Substitutions in a nanobody against a Bro-N domain-containing protein

The target is a Bro-N domain-containing protein from Pseudomonadota.

Target sequence: MATDLIPFSFDSLAVRTFADDAGEPWFCAKDVCDVLGYVNDSDAIKKHCRTKGVAKRDSPTSSGVQALSFINEGNLYRLIIKSRKPEAERFESWVCDESG

Starting nanobody, numbered sequentially: QVQLVESGGGLAKPGGSLRLSCVATGTSFKMLIAGWYRQAPGKDRELVAEIIIDGTANYADSVKGRFTISRDDAKNAVYLQMSDLKSEDTAVYYCNILALEYSSGVYYIERYWGQGTRVTVSS

Co-folded model of the target and the binder:
Amino acid sequence: MATDLIPFSFDSLAVRTFADDAGEPWFCAKDVCDVLGYVNDSDAIKKHCRTKGVAKRDSPTSSGVQALSFINEGNLYRLIIKSRKPEAERFESWVCDESG
Amino acid sequence: QVQLVESGGGLAKPGGSLRLSCVATGTSFKMLIAGWYRQAPGKDRELVAEIIIDGTANYADSVKGRFTISRDDAKNAVYLQMSDLKSEDTAVYYCNILALEYSSGVYYIERYWGQGTRVTVSS
Repeated sequence: MATDLIPFSFDSLAVRTFADDAGEPWFCAKDVCDVLGYVNDSDAIKKHCRTKGVAKRDSPTSSGVQALSFINEGNLYRLIIKSRKPEAERFESWVCDESG
Repeated sequence: QVQLVESGGGLAKPGGSLRLSCVATGTSFKMLIAGWYRQAPGKDRELVAEIIIDGTANYADSVKGRFTISRDDAKNAVYLQMSDLKSEDTAVYYCNILALEYSSGVYYIERYWGQGTRVTVSS
């Protein structure tokens, strides 16, 4: 039975989850990325998540059953932290630009 | 559900200080990102400062070195210490929290806004 005090949207505010055999929560990566403003959840996972904390699971969606990526709580925090940090800390090289 | 109660706004003179507080109440939640936004008359709402669950703080360029954000997870509170206040800091300040909630066996990530607290800086 759910509390109905504030309207609730699954497309923009709620994050799909499941509990694994040990009872630990896993979070739908697409839903997390939508909340945090990542354009591409697969790219965000590849860049910022640890592989051990990523799982695929067939899930019902409005377009039918789809294999969605889920992340554990540690990877959730990694995505949150990276979504708010400046990209300048990951500079590659700018040495060849001095020729101009 | 999470509710936010803001306090600490008011009138200050240029060069003065104010401390804003935002206390979040609810059951079984964590503040993933907490922050302050502001909106001056005739302007768009802008981020002032935010603090992430790992304690990292980000600031708008216009407030760097003058404002400090902090969080107290035991009290579910976020604070904005405003120093060296200027007339351009005059605005309504809004608390914002991105929360991880657990309710009835289900987790949610939800964004909440406070109702705002007015800060006026004038001679």

All structures and binding changes described here are computational predictions, not measurements.

1. K30M+L32P+E50Q is predicted to destabilize the complex severely, and no reliable binding mode emerges. In the starting nanobody, K30 and E50 form salt bridges with target E73 and R84, respectively, while L32 lies against target Y77 and I80. Both charge pairs are removed and proline may distort CDR1, but the effects cannot be separated.

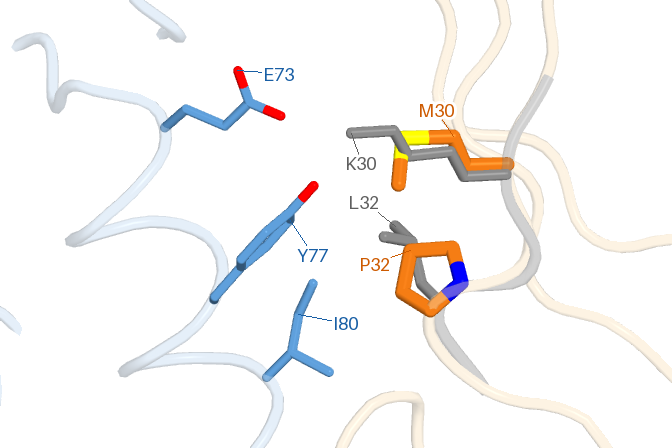
K30M+L32P on the earlier pose near target E73, Y77 and I80, with old side chains gray, new ones orange and target residues blue. The close-ups each come from a single predicted structure, whose polar contacts are dashed; some don't hold up in repeat predictions, and the text doesn't count them.

2. L32D+I109K is also predicted to destabilize the complex greatly, leaving its geometry uncertain. Both substitutions put charges on hydrophobic contacts, those of binder L32 with target Y77 and I80 and of CDR3 residue I109 with target V15 and L76. Burying these charges would probably be costly.

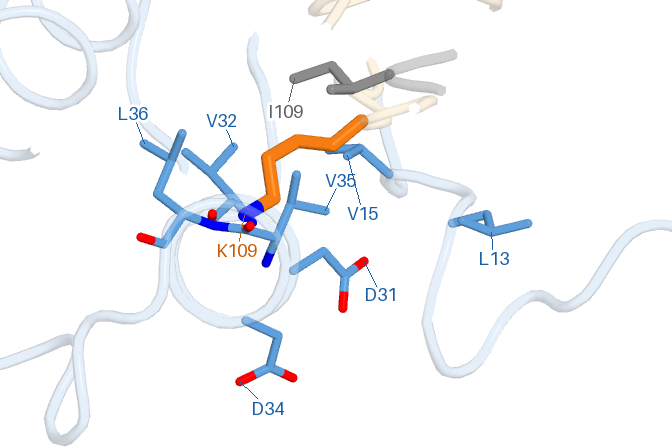
I109K on the earlier pose, with target L13, V15, V32, V35 and L36.

3. With I52Q+D54Y in CDR2, the complex is predicted to be less stable. Binder Q52 keeps isoleucine's contact with target I81 but loses R84. Binder Y54 reaches target Y77, I81 and C96, giving up aspartate's salt bridge to K85. The pose shifts, and new backbone hydrogen bonds from CDR3 to target L13 and V15 apparently do not compensate.

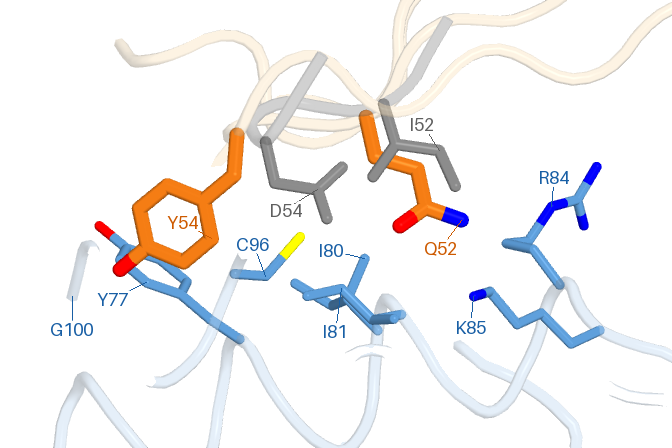
I52Q+D54Y, with target Y77, I80, I81, R84, K85 and C96.

4. L98I is predicted to stabilize the complex and gives the new working design. Leucine at this CDR3 position rests on target V35, whereas isoleucine only grazes L13 and V35. The benefit may be indirect, since a shift in pose brings binder I52 onto target I80 and binder I109 onto target F27.

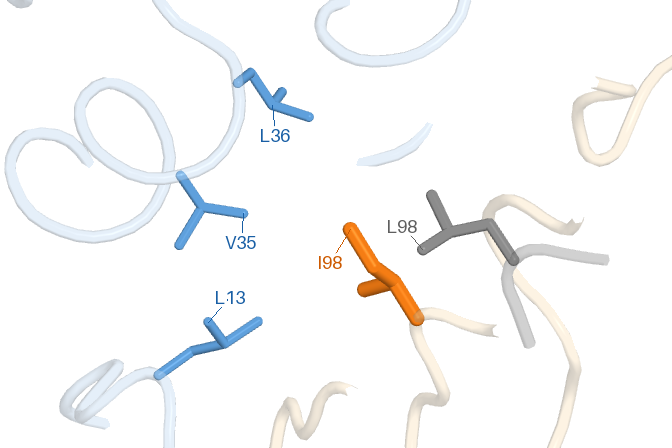
L98I, with target L13, V35 and L36.

5. A large destabilization is predicted for N58D. In CDR2, N58 hydrogen-bonds to the backbone of target R84, which aspartate scarcely contacts. Aspartate lacks the amide hydrogen donor, a plausible cause despite its charge being opposite to arginine's. The pose shifts, and binder D54 and T56 both lose target K85.

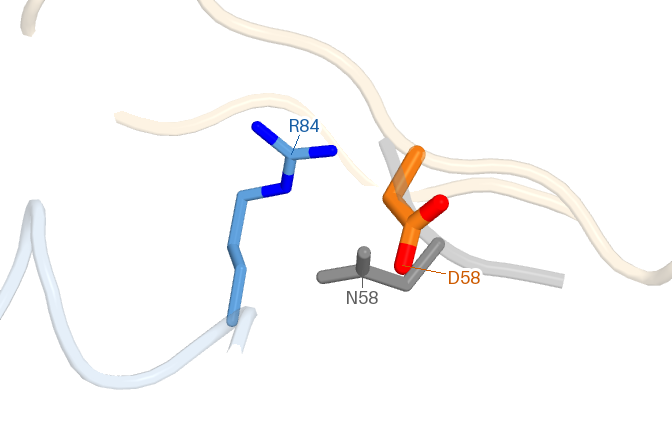
N58D beside target R84.

6. E50Q+D54Y+Y107L is predicted to destabilize the complex strongly and yields no dependable pose. It removes the salt bridges from binder E50 and D54 to target R84 and K85. It also replaces Y107 in CDR3, which lies over target T17 and P25 and hydrogen-bonds to the G23 backbone. Any of these losses could contribute.

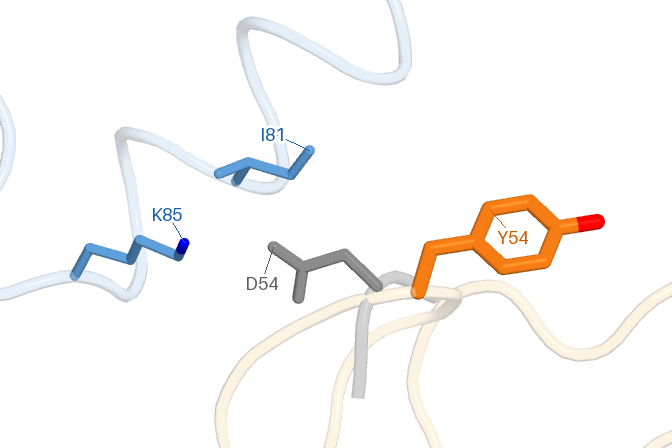
D54Y on the earlier pose, with target I81 and K85.

7. I33K+Y112M is predicted to destabilize the complex. Binder K33 retains the contact with target I80 and adds a hydrogen bond to its backbone, and binder M112 meets target F10 as tyrosine did. The cost may lie in the accompanying shift, which separates binder I52 from target R84 and binder D54 and T56 from target K85.

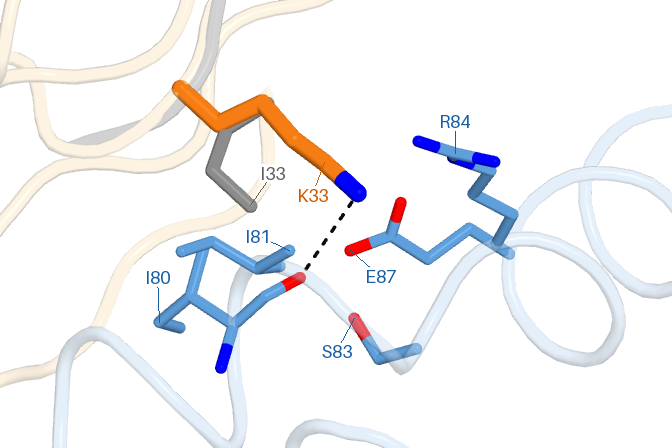
I33K, with the old binder laid onto the new pose, near target I80, I81, S83, R84 and E87.

8. I52L+V106E is predicted to stabilize the complex, and both substitutions enter the working design. Binder L52 keeps target I80 and I81 and exchanges R84 for F8, while E106 in CDR3 loses valine's marginal contact with target T17. As the pose shifts, binder I33 gains target F8 and F10, and framework Y37 gains target P7. This added hydrophobic contact may outweigh the losses, including the salt bridge from binder D54 to target K85, though neither substitution is tested alone.

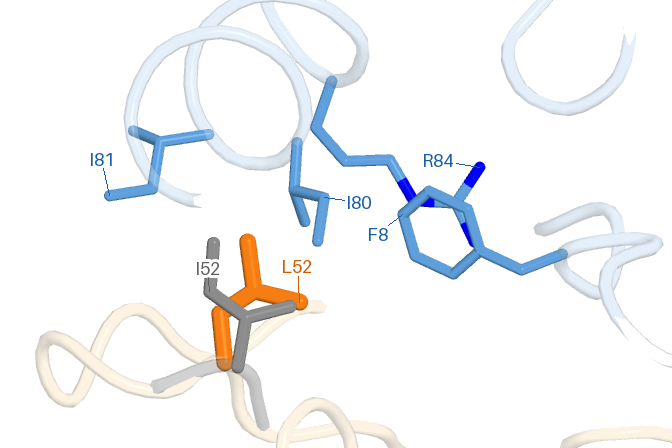
I52L, with the old binder laid onto the new pose, near target F8, I80, I81 and R84.

9. For L32A+Y59S+I109R, the prediction is a much less stable complex with no well-defined arrangement. Alanine shortens the binder side chain facing target Y77, and serine replaces a CDR2 tyrosine that only brushes target D4 and L5. Arginine brings a charge to the site where binder I109 meets target F10, V15 and F27, a likely mismatch.

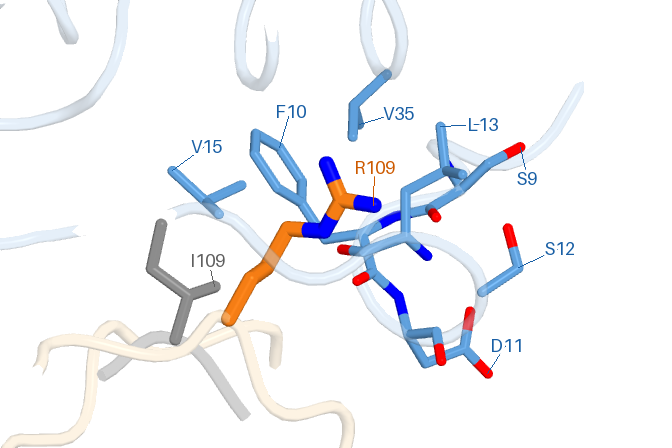
I109R on the earlier pose, with target F10, D11, L13, V15 and V35.

10. I98V+L100K is predicted to destabilize the complex sharply, and the binder cannot be placed reliably. In the working design, I98 contacts target F10 and L100 contacts target F27. A shorter side chain at the first ring and a charged one at the second could each weaken the hydrophobic interface of CDR3.

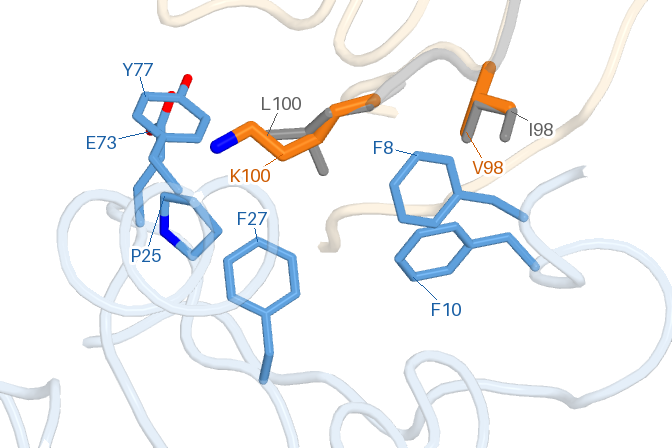
I98V+L100K on the earlier pose, with target F8, F10, P25, F27, E73 and Y77.

11. Y102H is predicted to leave the stability of the complex essentially unchanged and is not retained. Neither side chain at this CDR3 position contacts the target consistently, which fits the neutral result. Binder Y107 gains a contact with target G23 without evident benefit.

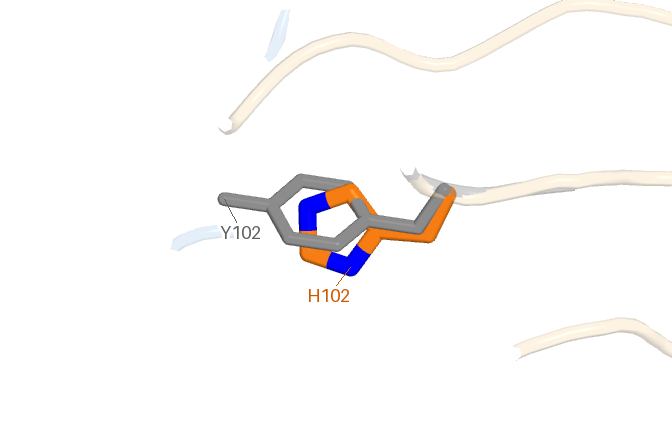
Y102H, with no target residue close enough to be drawn.

12. L52F+Y59M is predicted to destabilize the complex substantially, with no trustworthy pose. Binder L52 sits among target F8, I80 and I81, where a rigid phenyl ring may be too bulky. Binder Y59 makes only glancing contact with target D4 and L5, but its replacement may also matter.

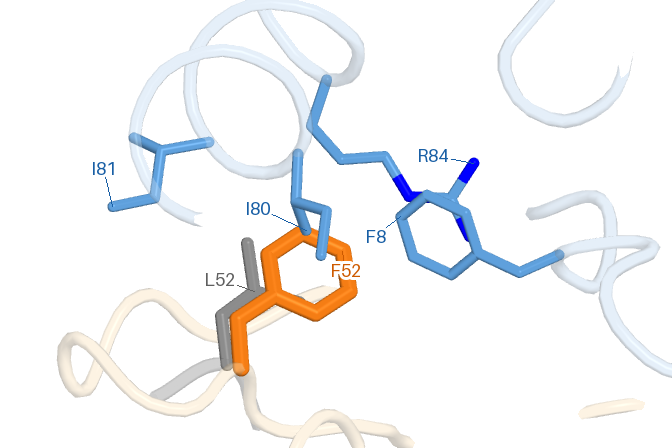
L52F on the earlier pose, with target F8, I80, I81 and R84.

13. A major loss of stability is predicted for E50Q+Y59H. Binder E50 pairs with target R84 and contacts L5 and F8, whereas neither Q50 nor H59 engages the target steadily. The pose shifts, taking binder I33 off target F8 and F10 and framework L47 off target L5. The salt bridge may help hold this register, although E50Q is not isolated.

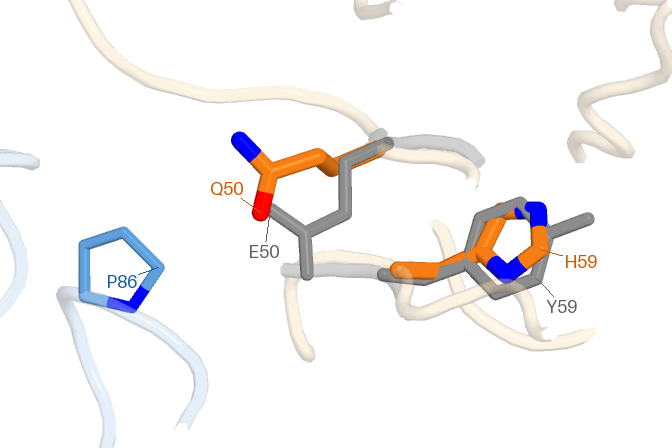
E50Q+Y59H, with the old binder laid onto the new pose, near target P86.

14. Y107L+I109R is predicted to destabilize the complex greatly. The nanobody adopts a different pose, with L107 moving from the region of target T17 and P25 to I6, F8 and W94. Binder R109 leaves isoleucine's site on target F10, V15 and F27 and hydrogen-bonds to the backbone of I80, I81, S83 and K85. The relocation suggests that the original site suits this pair poorly.

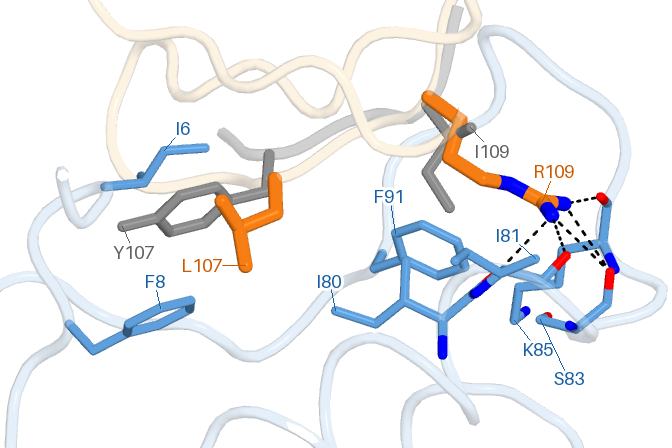
Y107L+I109R, with the old binder laid onto the new pose, near target I6, F8, I80, I81, S83, K85 and F91.

15. Y107P+E110G+R111A is predicted to stabilize the complex and is carried into the working design. Binder P107 keeps the backbone hydrogen bond to target T17 and lies against T17, F18, A19 and P25, though tyrosine's bond to G23 is lost. Binder position 110 has no steady contact before or after, and A111 trades arginine's salt bridge with target D11 for nonpolar contact with F10 and D11. Binder L100 and Y102 also gain target E73. Proline may brace CDR3 against the target strand, but the credit cannot be divided among the three substitutions.

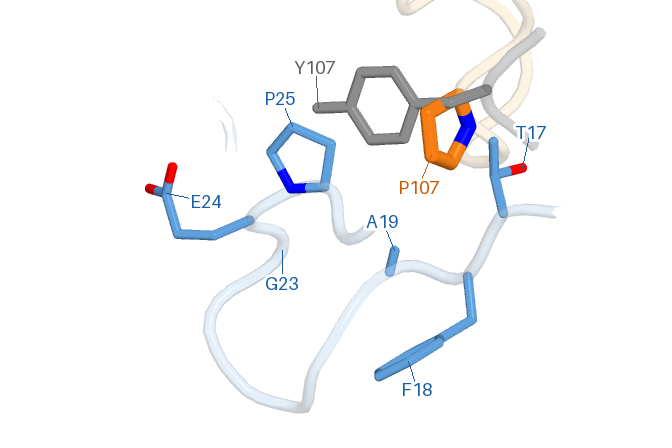
Y107P, with target T17, F18, A19, G23, E24 and P25.

16. P107L alone is predicted to destabilize the complex severely, and no reliable pose remains. It removes the compact ring that fits against target T17, F18, A19 and P25. Leucine is also nonpolar, so shape or backbone conformation probably matters more here than hydrophobicity.

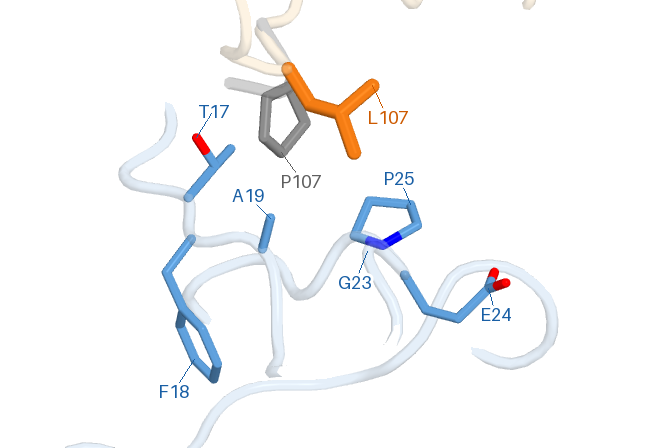
P107L on the earlier pose, with target T17, F18, A19, G23, E24 and P25.

17. With P107R+I109L, the complex is predicted to be far less stable. Binder R107 forms a salt bridge with target E24 and still meets P25, but loses T17, F18 and A19. Binder L109 keeps target V15 while losing F10 and F27. The new charge pair apparently cannot replace the close fit of the two original residues.

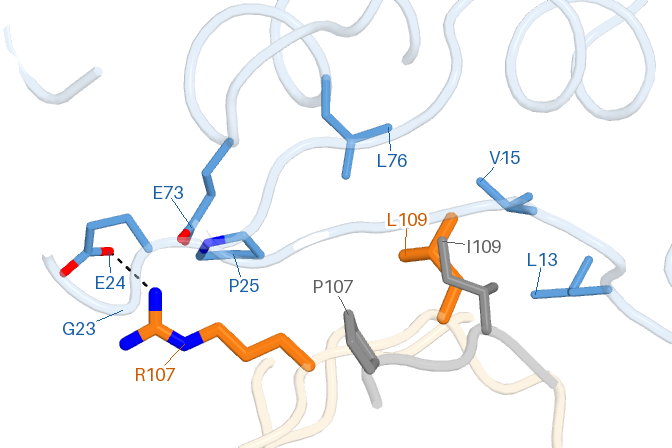
P107R+I109L, with target L13, V15, G23, E24, P25, E73 and L76.

18. I109Y+A111N is predicted to destabilize the complex strongly, leaving the binding mode unresolved. Tyrosine may crowd the space that binder I109 fills between target F10, V15 and F27. Asparagine adds a larger, polar group where binder A111 meets target F10 and D11, so either could be responsible.

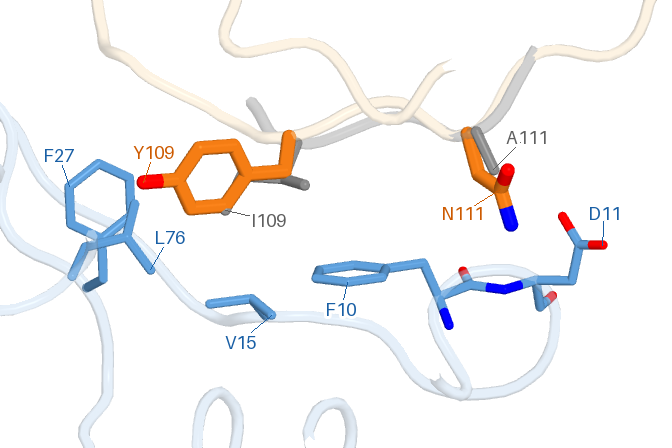
I109Y+A111N on the earlier pose, with target F10, D11, V15, F27 and L76.

19. A large destabilization is predicted for I53L+Y59I. Binder L53 still contacts target Y77, and I59 skims target L5 as tyrosine did, so the local contacts do not explain the result. Elsewhere, binder D54 and T56 regain target K85, while binder I33, L52 and D61 lose contacts with target F10, I80 and D4, respectively.

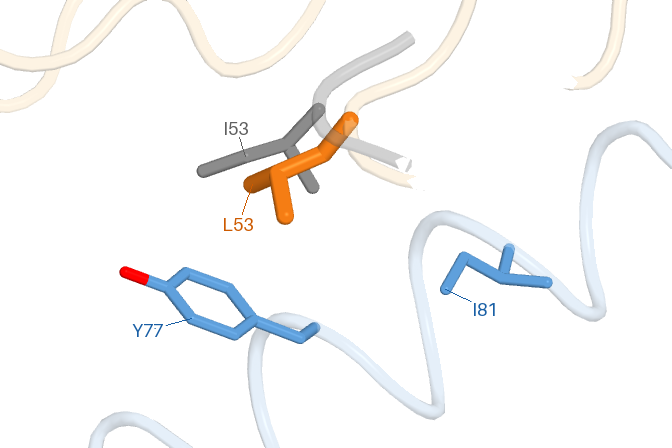
I53L, with target Y77 and I81.

The best design overall is design 15, which carries I52L+L98I+V106E+Y107P+E110G+R111A. Its modelled interface is well defined, and its complex is predicted to be far more stable than the starting one.

Final sequence: QVQLVESGGGLAKPGGSLRLSCVATGTSFKMLIAGWYRQAPGKDRELVAEILIDGTANYADSVKGRFTISRDDAKNAVYLQMSDLKSEDTAVYYCNIIALEYSSGEPYIGAYWGQGTRVTVSS

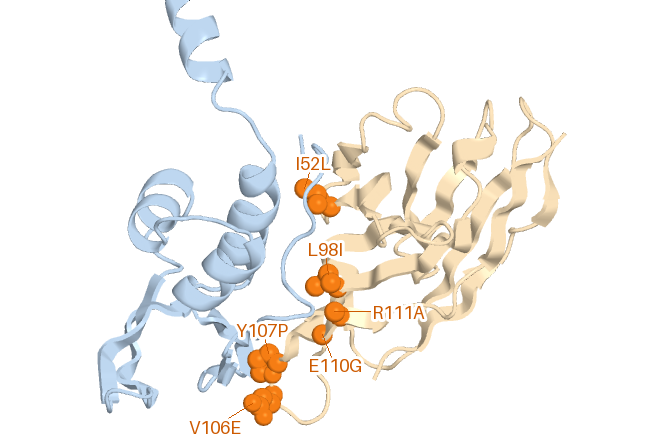
The final complex, with the target pale blue, the binder pale orange and side chains that differ from the start as orange spheres.

The predictions favor a binder that covers the target's hydrophobic surface with closely fitting aliphatic side chains. Binder L32, I33, L52 and I53 cover the helix bearing target Y77 and I80, with I33 also reaching F8 and F10. In CDR3, I98, L100 and I109 cover target F10, V15 and F27, supported by a small alanine at 111. Proline at 107 suits the target strand from T17 to A19, where tyrosine is also accommodated. Framework Y37 and L47 meet target P7, and D61 and W113 hydrogen-bond to target D4 and D11. The favored charges are binder K30 opposite target E73 and E50 opposite target R84, whereas the salt bridges to target K85 and D11 are absent from the best design.

The predictions disfavor aspartate at binder position 58 and leucine at 107, each tested alone. Evidence from combined substitutions also argues against charges at 32, 33, 100 and 109, arginine at 107, larger aromatic rings at 52 and 109, and neutralizing E50. Every design that replaces binder Y59 is predicted to be much less stable despite that residue's slight contact, so tyrosine is the cautious choice there.